# Designing a minibinder for prophage minor tail protein Z

Target, prophage minor tail protein Z (GPZ): MSVTIDIKGLKNGLAKIDALVVGTPKTTAKAINKALPKIKKATVDRVNEDYLITKANINKTIKVDKAGMTLSAFIRSKGGPIALTKFRVTPKSPPKRRGRIVKAQVMRNGGGGPIPNAFIARMRSGHIGAMYRKGADRYPIGQFHGPSVPSILGDAKISAFVGNKAEQELQKQMELALDALIGG

Starting binder, 66 residues: MNFIIKIKAKEIVIKFIDRIQELMEKEIDKSPGTPEEKDEMKAAVAKKFNKLKKEILKMMEKEEEE

Modelled complex:
Amino acid sequence: MSVTIDIKGLKNGLAKIDALVVGTPKTTAKAINKALPKIKKATVDRVNEDYLITKANINKTIKVDKAGMTLSAFIRSKGGPIALTKFRVTPKSPPKRRGRIVKAQVMRNGGGGPIPNAFIARMRSGHIGAMYRKGADRYPIGQFHGPSVPSILGDAKISAFVGNKAEQELQKQMELALDALIGG
Amino acid sequence: MNFIIKIKAKEIVIKFIDRIQELMEKEIDKSPGTPEEKDEMKAAVAKKFNKLKKEILKMMEKEEEE
């Protein structure tokens, strides 16, 4: 089929361009917002591939700011160091026999190992922690922690993966929006 | 501690707009009409697409102030 544009056909095309001016920001925001859940899931999955922390504990640190009037969106992770027992720690509860060595593993493919002078204790809240005494006395005590989710995401390999995934998903959603906008 | 990544659409949207403009200019070239008429059509098209690009960039520039 040959498409021929005359002056009247171009005036109709110019009116369509005016509609594009009005519609493009909304279409872009929709494409961004369709990409966000996929990027968040990929981010959670990527952290879980390397670290022995549940997807639920990763996911609750991540907030998505949708695109609105500004055509920009953000994925944010906020949180502090994560209790070591949220990773792989043995024993999983306070042992009946004293002297059992506490072992911890943070990364899925890491070796893990013993933590000198650590003990497993149940807190008043019911939470179990890997603890240490800060000095020679029975108190005060401290709790061992692993890295925070923001710190994990800041690792160069993981940060690059997230950036690349965001670009790929946005490209896909914009191409879908292109087809809908042009082809009708 | 915080980790933030901004979802940036600028380059993708501009490429999209430029692609549409190229397609319309090619259709103008194929259409009947004098060279003067075709040049006038292309100028009108370019003016509208420049407005569109400026609007998109303004919306995205407000983000960079954060």
């Amino acid at each position: 089929m040959s498409v021929t544009i005359d002056i009247k056909g171009l005036k109709n095309g110019l009116a369509k361009i005016d509609a594009l001016v009005v519609g493009t920001p909304k279409t872009t925001a929709k494409a961004i917002n369709k990409a966000l859940p996929k990027i968040k899931k990929a981010t959670v999955d990527r952290v879980n591939e390397d670290y022995l922390i549940t997807k639920a504990n990763i996911n609750k640190t991540i907030k998505v700011d949708k695109a609105g009037m500004t055509l920009s969106a953000f994925i944010r992770s906020k949180g502090g160091p994560i209790a070591l027992t949220k990773f792989r720690v043995t024993p999983k509860s306070p042992p009946k026999r004293r002297g059992r060595i506490v072992k911890a593993q943070v990364m899925r493919n890491g070796g893990g190992g013993p933590i000198p002078n650590a003990f497993i204790a149940r807190m008043r809240s019911g939470h179990i922690g890997a603890m240490y005494r800060k000095g020679a006395d029975r108190y005060p005590i401290g709790q061992f922690h692993g890295p925070s989710v923001p710190s994990i995401l800041g690792d160069a390999k993981i940060s690059a993966f997230v950036g690349n995934k965001a670009e790929q998903e946005l490209q896909k959603q914009m191409e879908l929006a292109l087809d809908a906008l042009i082809g009708g | 501690m915080n980790f933030i990544i901004k979802i940036k659409a600028k380059e993708i949207v501009i490429k999209f707009i430029d692609r549409i403009q190229e397609l319309m200019e090619k259709e103008i070239d194929k259409s009947p009409g004098t060279p003067e008429e075709k040049d006038e059509m292309k100028a009108a098209v370019a003016k509208k697409f420049n407005k569109l690009k400026k609007e998109i960039l303004k919306m995205m520039e407000k983000e960079e102030e954060e």

The binder begins with a strand that pairs with the target's strand around A73 to G79. Two binder helices follow, lying against target helices that include L14, I17, V21, M174 and L178. All structures and effects on binding here are computed, not measured.

Each variant is made from the running best and compared with it. Residues belong to the binder unless marked as the target's.

## I7V/L52V

What happens with valine in both the strand and the second helix?

Prediction: Predicted affinity falls, so the starting design stays. V7 keeps the backbone hydrogen bond to target A73 but loses target L36, while V52 holds target V21 and loses T24. Either shorter side chain may leave a gap.

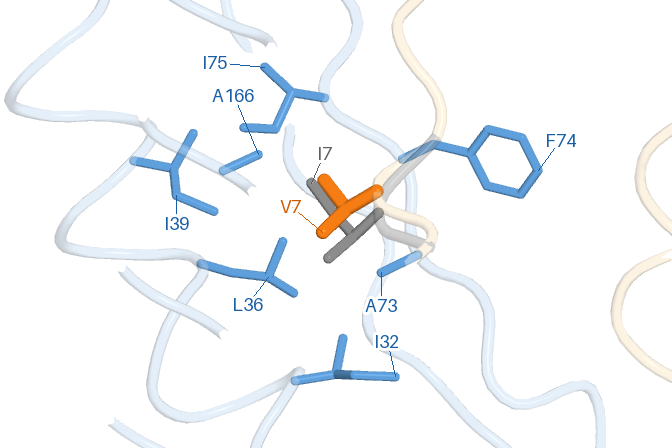
I7V near target L36 and A73, with the old side chain gray, the new one orange and target residues blue. In every panel, a dashed line is a polar contact in that particular model; a bond that most other predictions lack is treated as absent in the text.

## E37F/L52I

How do these two second-helix mutations fare?

Prediction: The variant is expected to be a weaker binder and is dropped. F37, like the glutamate, only grazes the target. I52 keeps target V21 but loses T24, suggesting that shape matters here, though neither mutation is isolated.

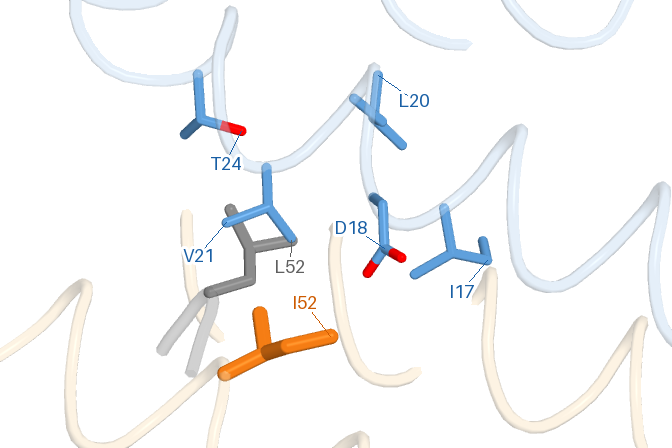
L52I near target V21 and T24.

## K8P/M59R

What follows from a loop proline and a second-helix arginine?

Prediction: Predicted affinity rises, and both are carried forward. K8 only brushed target L170, whereas P8 rests on target A166 and E167 and may stiffen the loop. R59 keeps methionine's contacts with target P25 and L71 and adds T70. Either could be responsible.

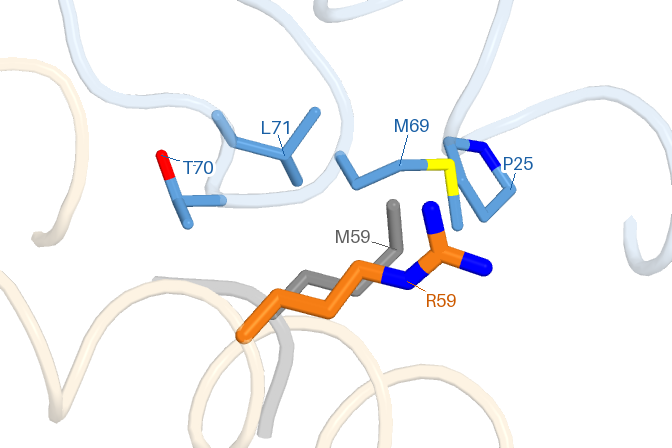
M59R near target P25, T70 and L71.

## I12F

What does an aromatic ring do early in the first helix?

Prediction: It is expected to enhance affinity and joins the running best. Isoleucine touched target E167, L170 and Q171; phenylalanine sits on target L170 and M174. This more hydrophobic pairing probably suits the ring.

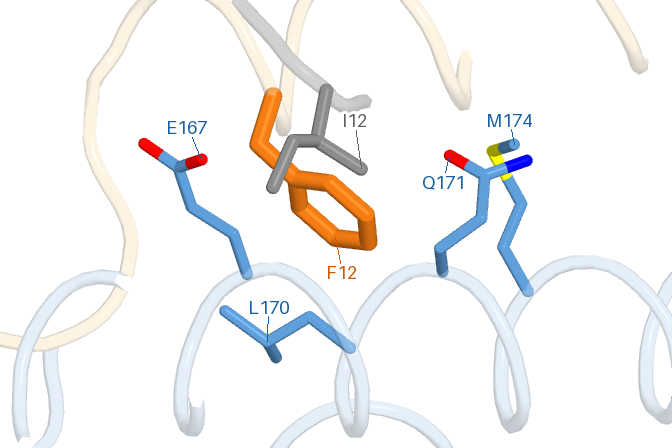
I12F near target E167, L170, Q171 and M174.

## F12A/S31L

What if that ring becomes alanine and a loop serine becomes leucine?

Prediction: Predicted affinity falls sharply, and neither is kept. A12 retains target L170 but cannot reach M174. S31 only skimmed target I7, and L31 finds no lasting partner. Losing the ring is the likelier cause, given I12F.

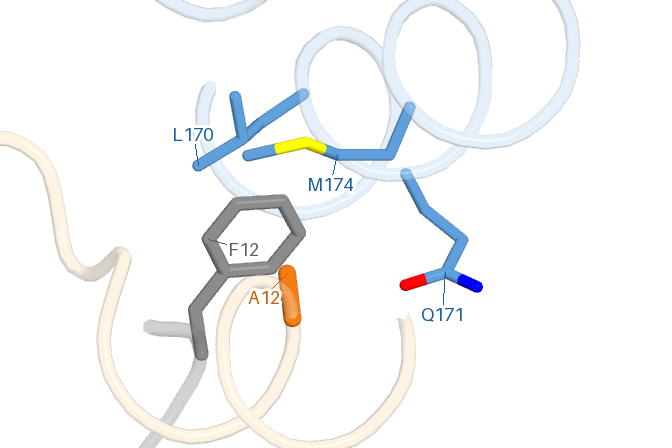
F12A near target L170 and M174.

## M1H/G33I

How does changing the first residue and the loop between the helices play out?

Prediction: A stronger binder is expected, and it becomes the running best. H1 preserves the backbone bond to target G79 and the contact with P150, trading target S151 for P81. I33 reaches target G9, where glycine had no stable contact. Their contributions cannot be separated.

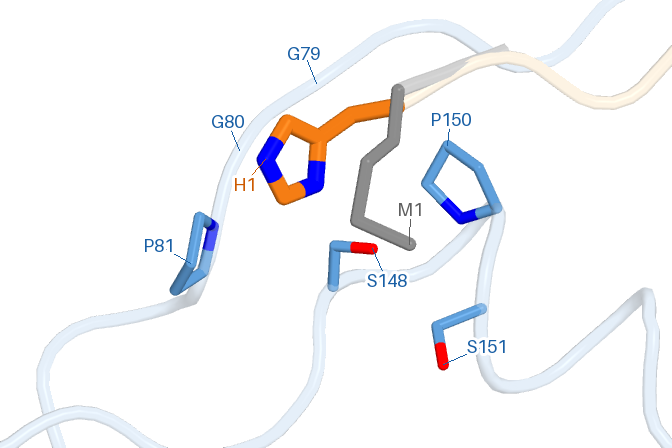
M1H near target G79, P81, P150 and S151.

## N2D/E37M

What comes of adding an acid to the strand and removing one from the second helix?

Prediction: Predicted affinity holds about level, so the running best stands. D2 settles against target K78, which asparagine only brushed, but forms no salt bridge. M37 touches target L10 as glutamate did, and H1 loses its bond to target G79.

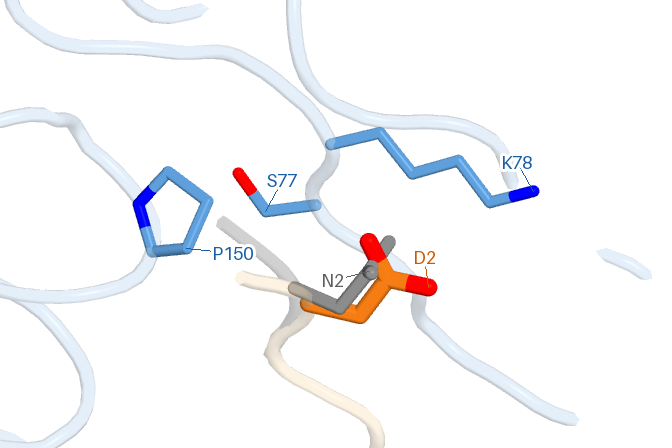
N2D near target S77, K78 and P150.

## I7L/M41L

What is the effect of leucine in both the strand and the second helix?

Prediction: The pair is expected to enhance affinity and is adopted. L7 keeps target A73 and I75, exchanging L36, I39 and L170 for A166. L41 keeps target L10, G13 and I17, exchanging I7 for L14. Its branched side chain may fit that hydrophobic helix face better, but it is not tested alone.

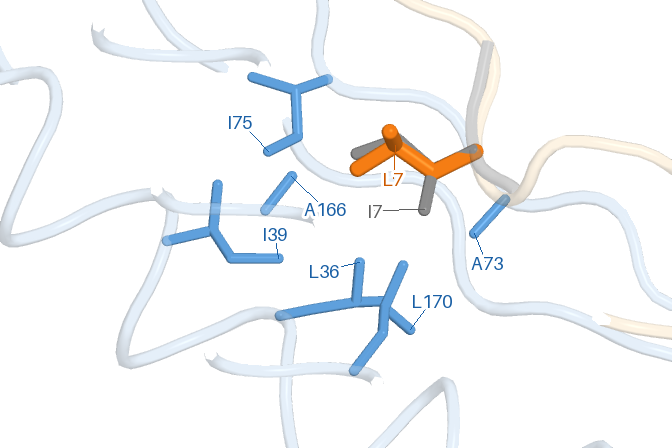
I7L near target L36, I39, A73, I75, A166 and L170.

## N2H

Does histidine at the strand's second position matter?

Prediction: Expected affinity hardly moves, and N2 stays. Histidine turns a glancing touch on target K78 into steady packing, as aspartate did, so this contact appears to add little.

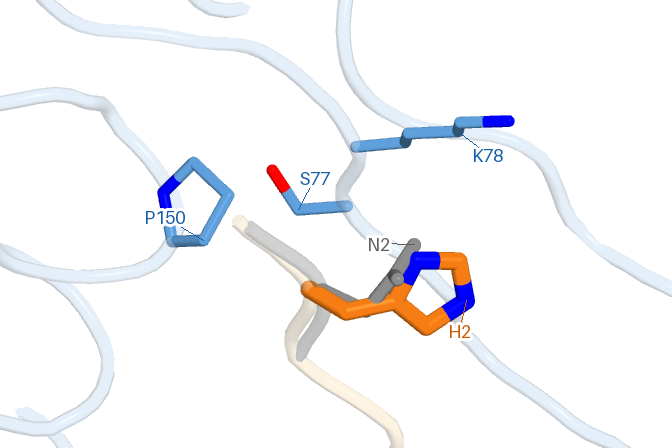
N2H near target S77, K78 and P150.

## I5L

What about a leucine in mid-strand?

Prediction: Predicted affinity is essentially unchanged, and I5 remains. L5 keeps the backbone bond to target I75 but loses target V162. L7 meanwhile trades target A166 for L36 and L170, which may compensate.

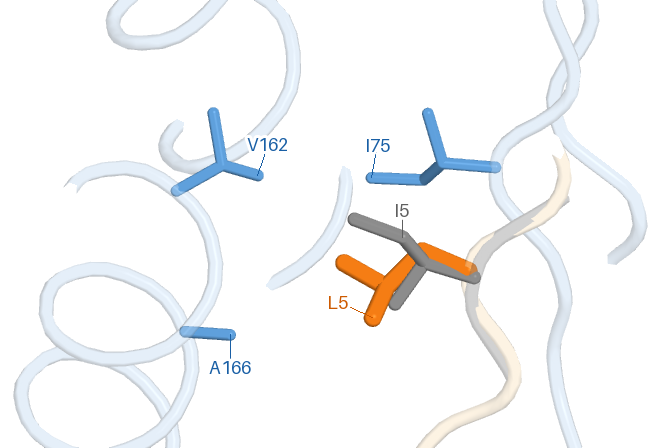
I5L near target I75, V162 and A166.

## L41A/K48W

How does the second helix respond to one smaller and one larger side chain?

Prediction: A much weaker binder is expected, and it is discarded. A41 gives up target L10, G13, L14 and I17. W48 loses lysine's salt bridge to target D18 and only grazes L14. The binder shifts position, plausibly because both anchors go at once.

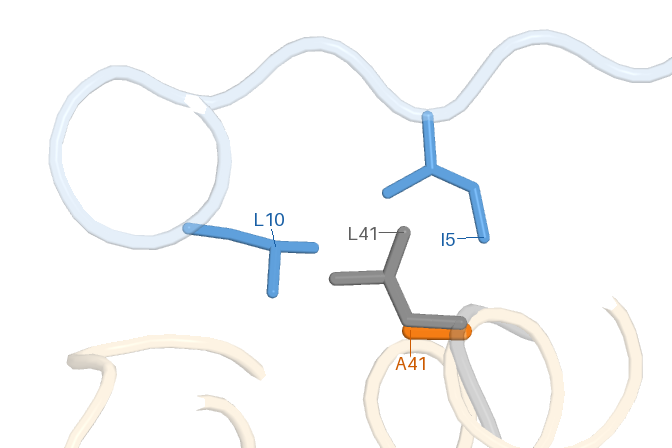
L41A near target I5 and L10, with the old binder laid onto the new pose.

## I20R/E27I

What if the first helix gains a charge at one position and loses one at another?

Prediction: Predicted affinity falls steeply, leaving the running best in place. R20 forms a salt bridge with target D179 but abandons isoleucine's packing on target L20, T24 and L181. I27 loses glutamate's contact with target I5. The new ion pair apparently cannot repay these losses.

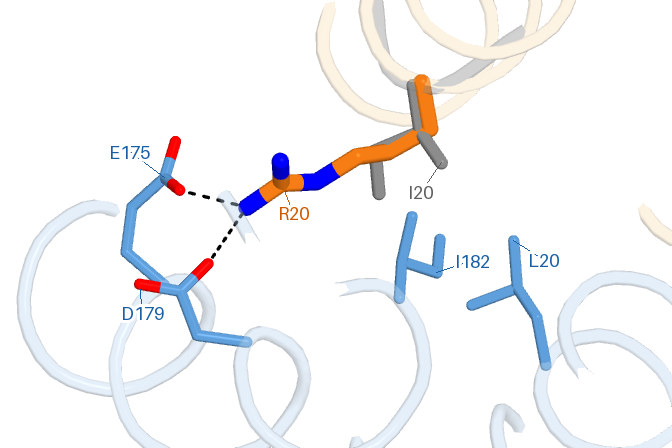
I20R near target L20 and D179, with the old binder laid onto the new pose.

## L7I/I56Q

What happens when isoleucine returns to the strand and glutamine enters the second helix?

Prediction: Expected affinity is about the same, and neither is retained. I7 regains target L36, I39 and L170 but loses A166. Q56 still touches target L71 and adds a hydrogen bond to the backbone of target T70, while R59 loses its bond to target M69. The result hints that M41L drove the earlier gain.

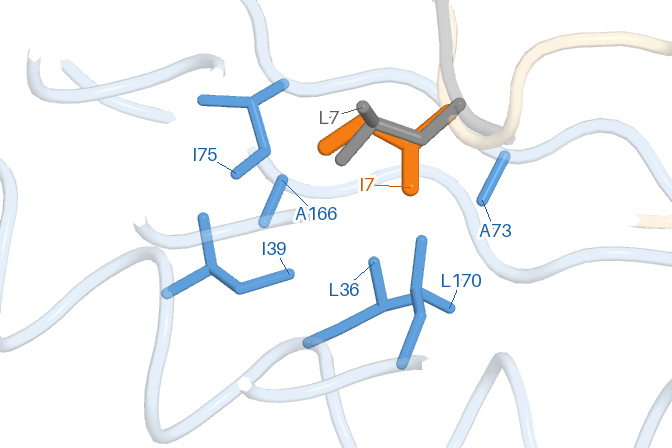
L7I near target L36, I39, A166 and L170.

## F3N/I56Q

How does the same glutamine fare alongside a strand asparagine?

Prediction: Predicted affinity stays similar, so the running best continues. N3 keeps the backbone bond to target S77, loses packing on target G154 and hydrogen-bonds to the backbone of target P150. Q56 bonds to the backbone of target M69 and T70 as R59 lets go of M69. Gains and losses may cancel.

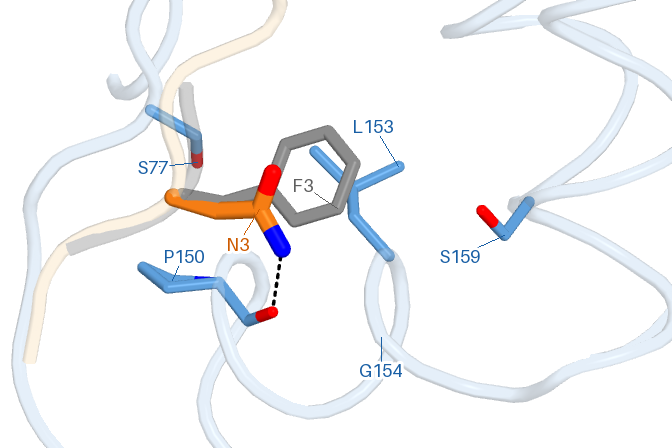
F3N near target S77, P150, L153 and G154.

## I4V/L52F

What do a smaller strand residue and a second-helix ring bring?

Prediction: They are expected to reduce affinity and are set aside. V4 still touches target R76, and F52 touches target V21, T24 and P25 just as leucine does. The contacts do not explain the decline.

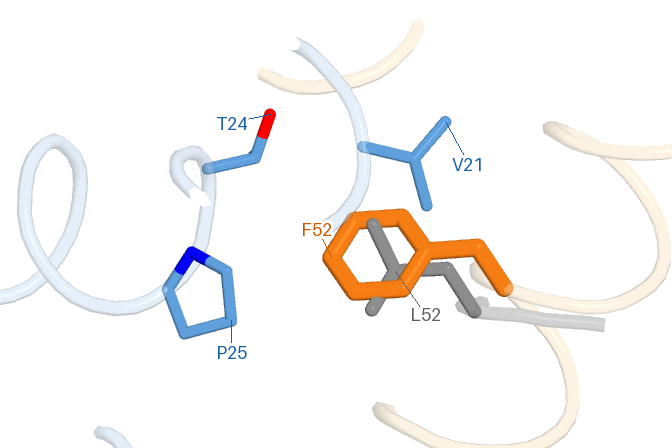
L52F near target V21, T24 and P25.

## F3N/I4A

What happens when two neighboring strand residues shrink?

Prediction: No clear change in affinity is predicted, and neither is carried forward. N3 loses target L153 and G154 but again bonds to the backbone of target P150. A4 still touches target R76. This tolerance points toward L52F as the previous variant's problem.

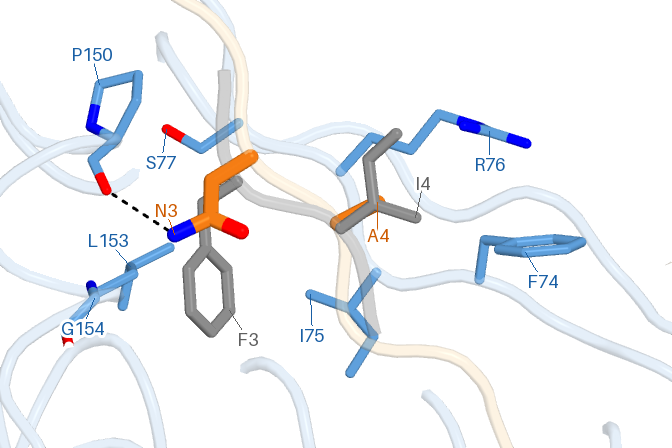
F3N/I4A near target R76, S77, P150, L153 and G154.

## The final design

The best design overall is the I7L/M41L variant, carrying M1H/I7L/K8P/I12F/G33I/M41L/M59R. It is expected to be a much stronger binder than the start, with a confidently predicted interface.

Final sequence: HNFIIKLPAKEFVIKFIDRIQELMEKEIDKSPITPEEKDELKAAVAKKFNKLKKEILKRMEKEEEE

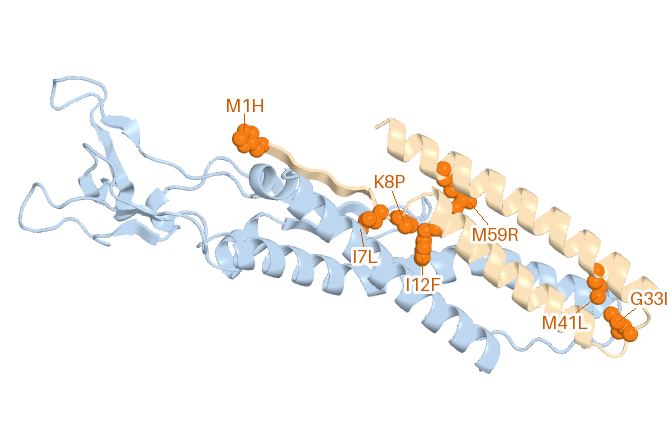
The final complex, with the target pale blue, the binder pale orange and side chains that differ from the start as orange spheres.

## What this target wants

The predictions favor a strand whose backbone pairs with target G79, S77, I75 and A73 through binder positions 1, 3, 5 and 7. Side chains at positions 2 to 5 tolerate the changes described, with some doubt over V4, and position 7 accepts leucine or isoleucine.

On the helices, they favor hydrophobic packing: an aromatic ring at 12 against target L170 and M174, isoleucine at 20 against target L20 and L181, and leucine at 41 against target L10, L14 and I17. Leucine at 52 lies on target V21 and T24, and lysine at 48 pairs with target D18. Only the ring's benefit is shown by a lone mutation. P8 with R59, and H1 with I33, are favored as pairs.

The predictions argue against alanine at 12 or 41, arginine at 20, tryptophan at 48, and valine, isoleucine or phenylalanine at 52, although each was tested alongside another mutation.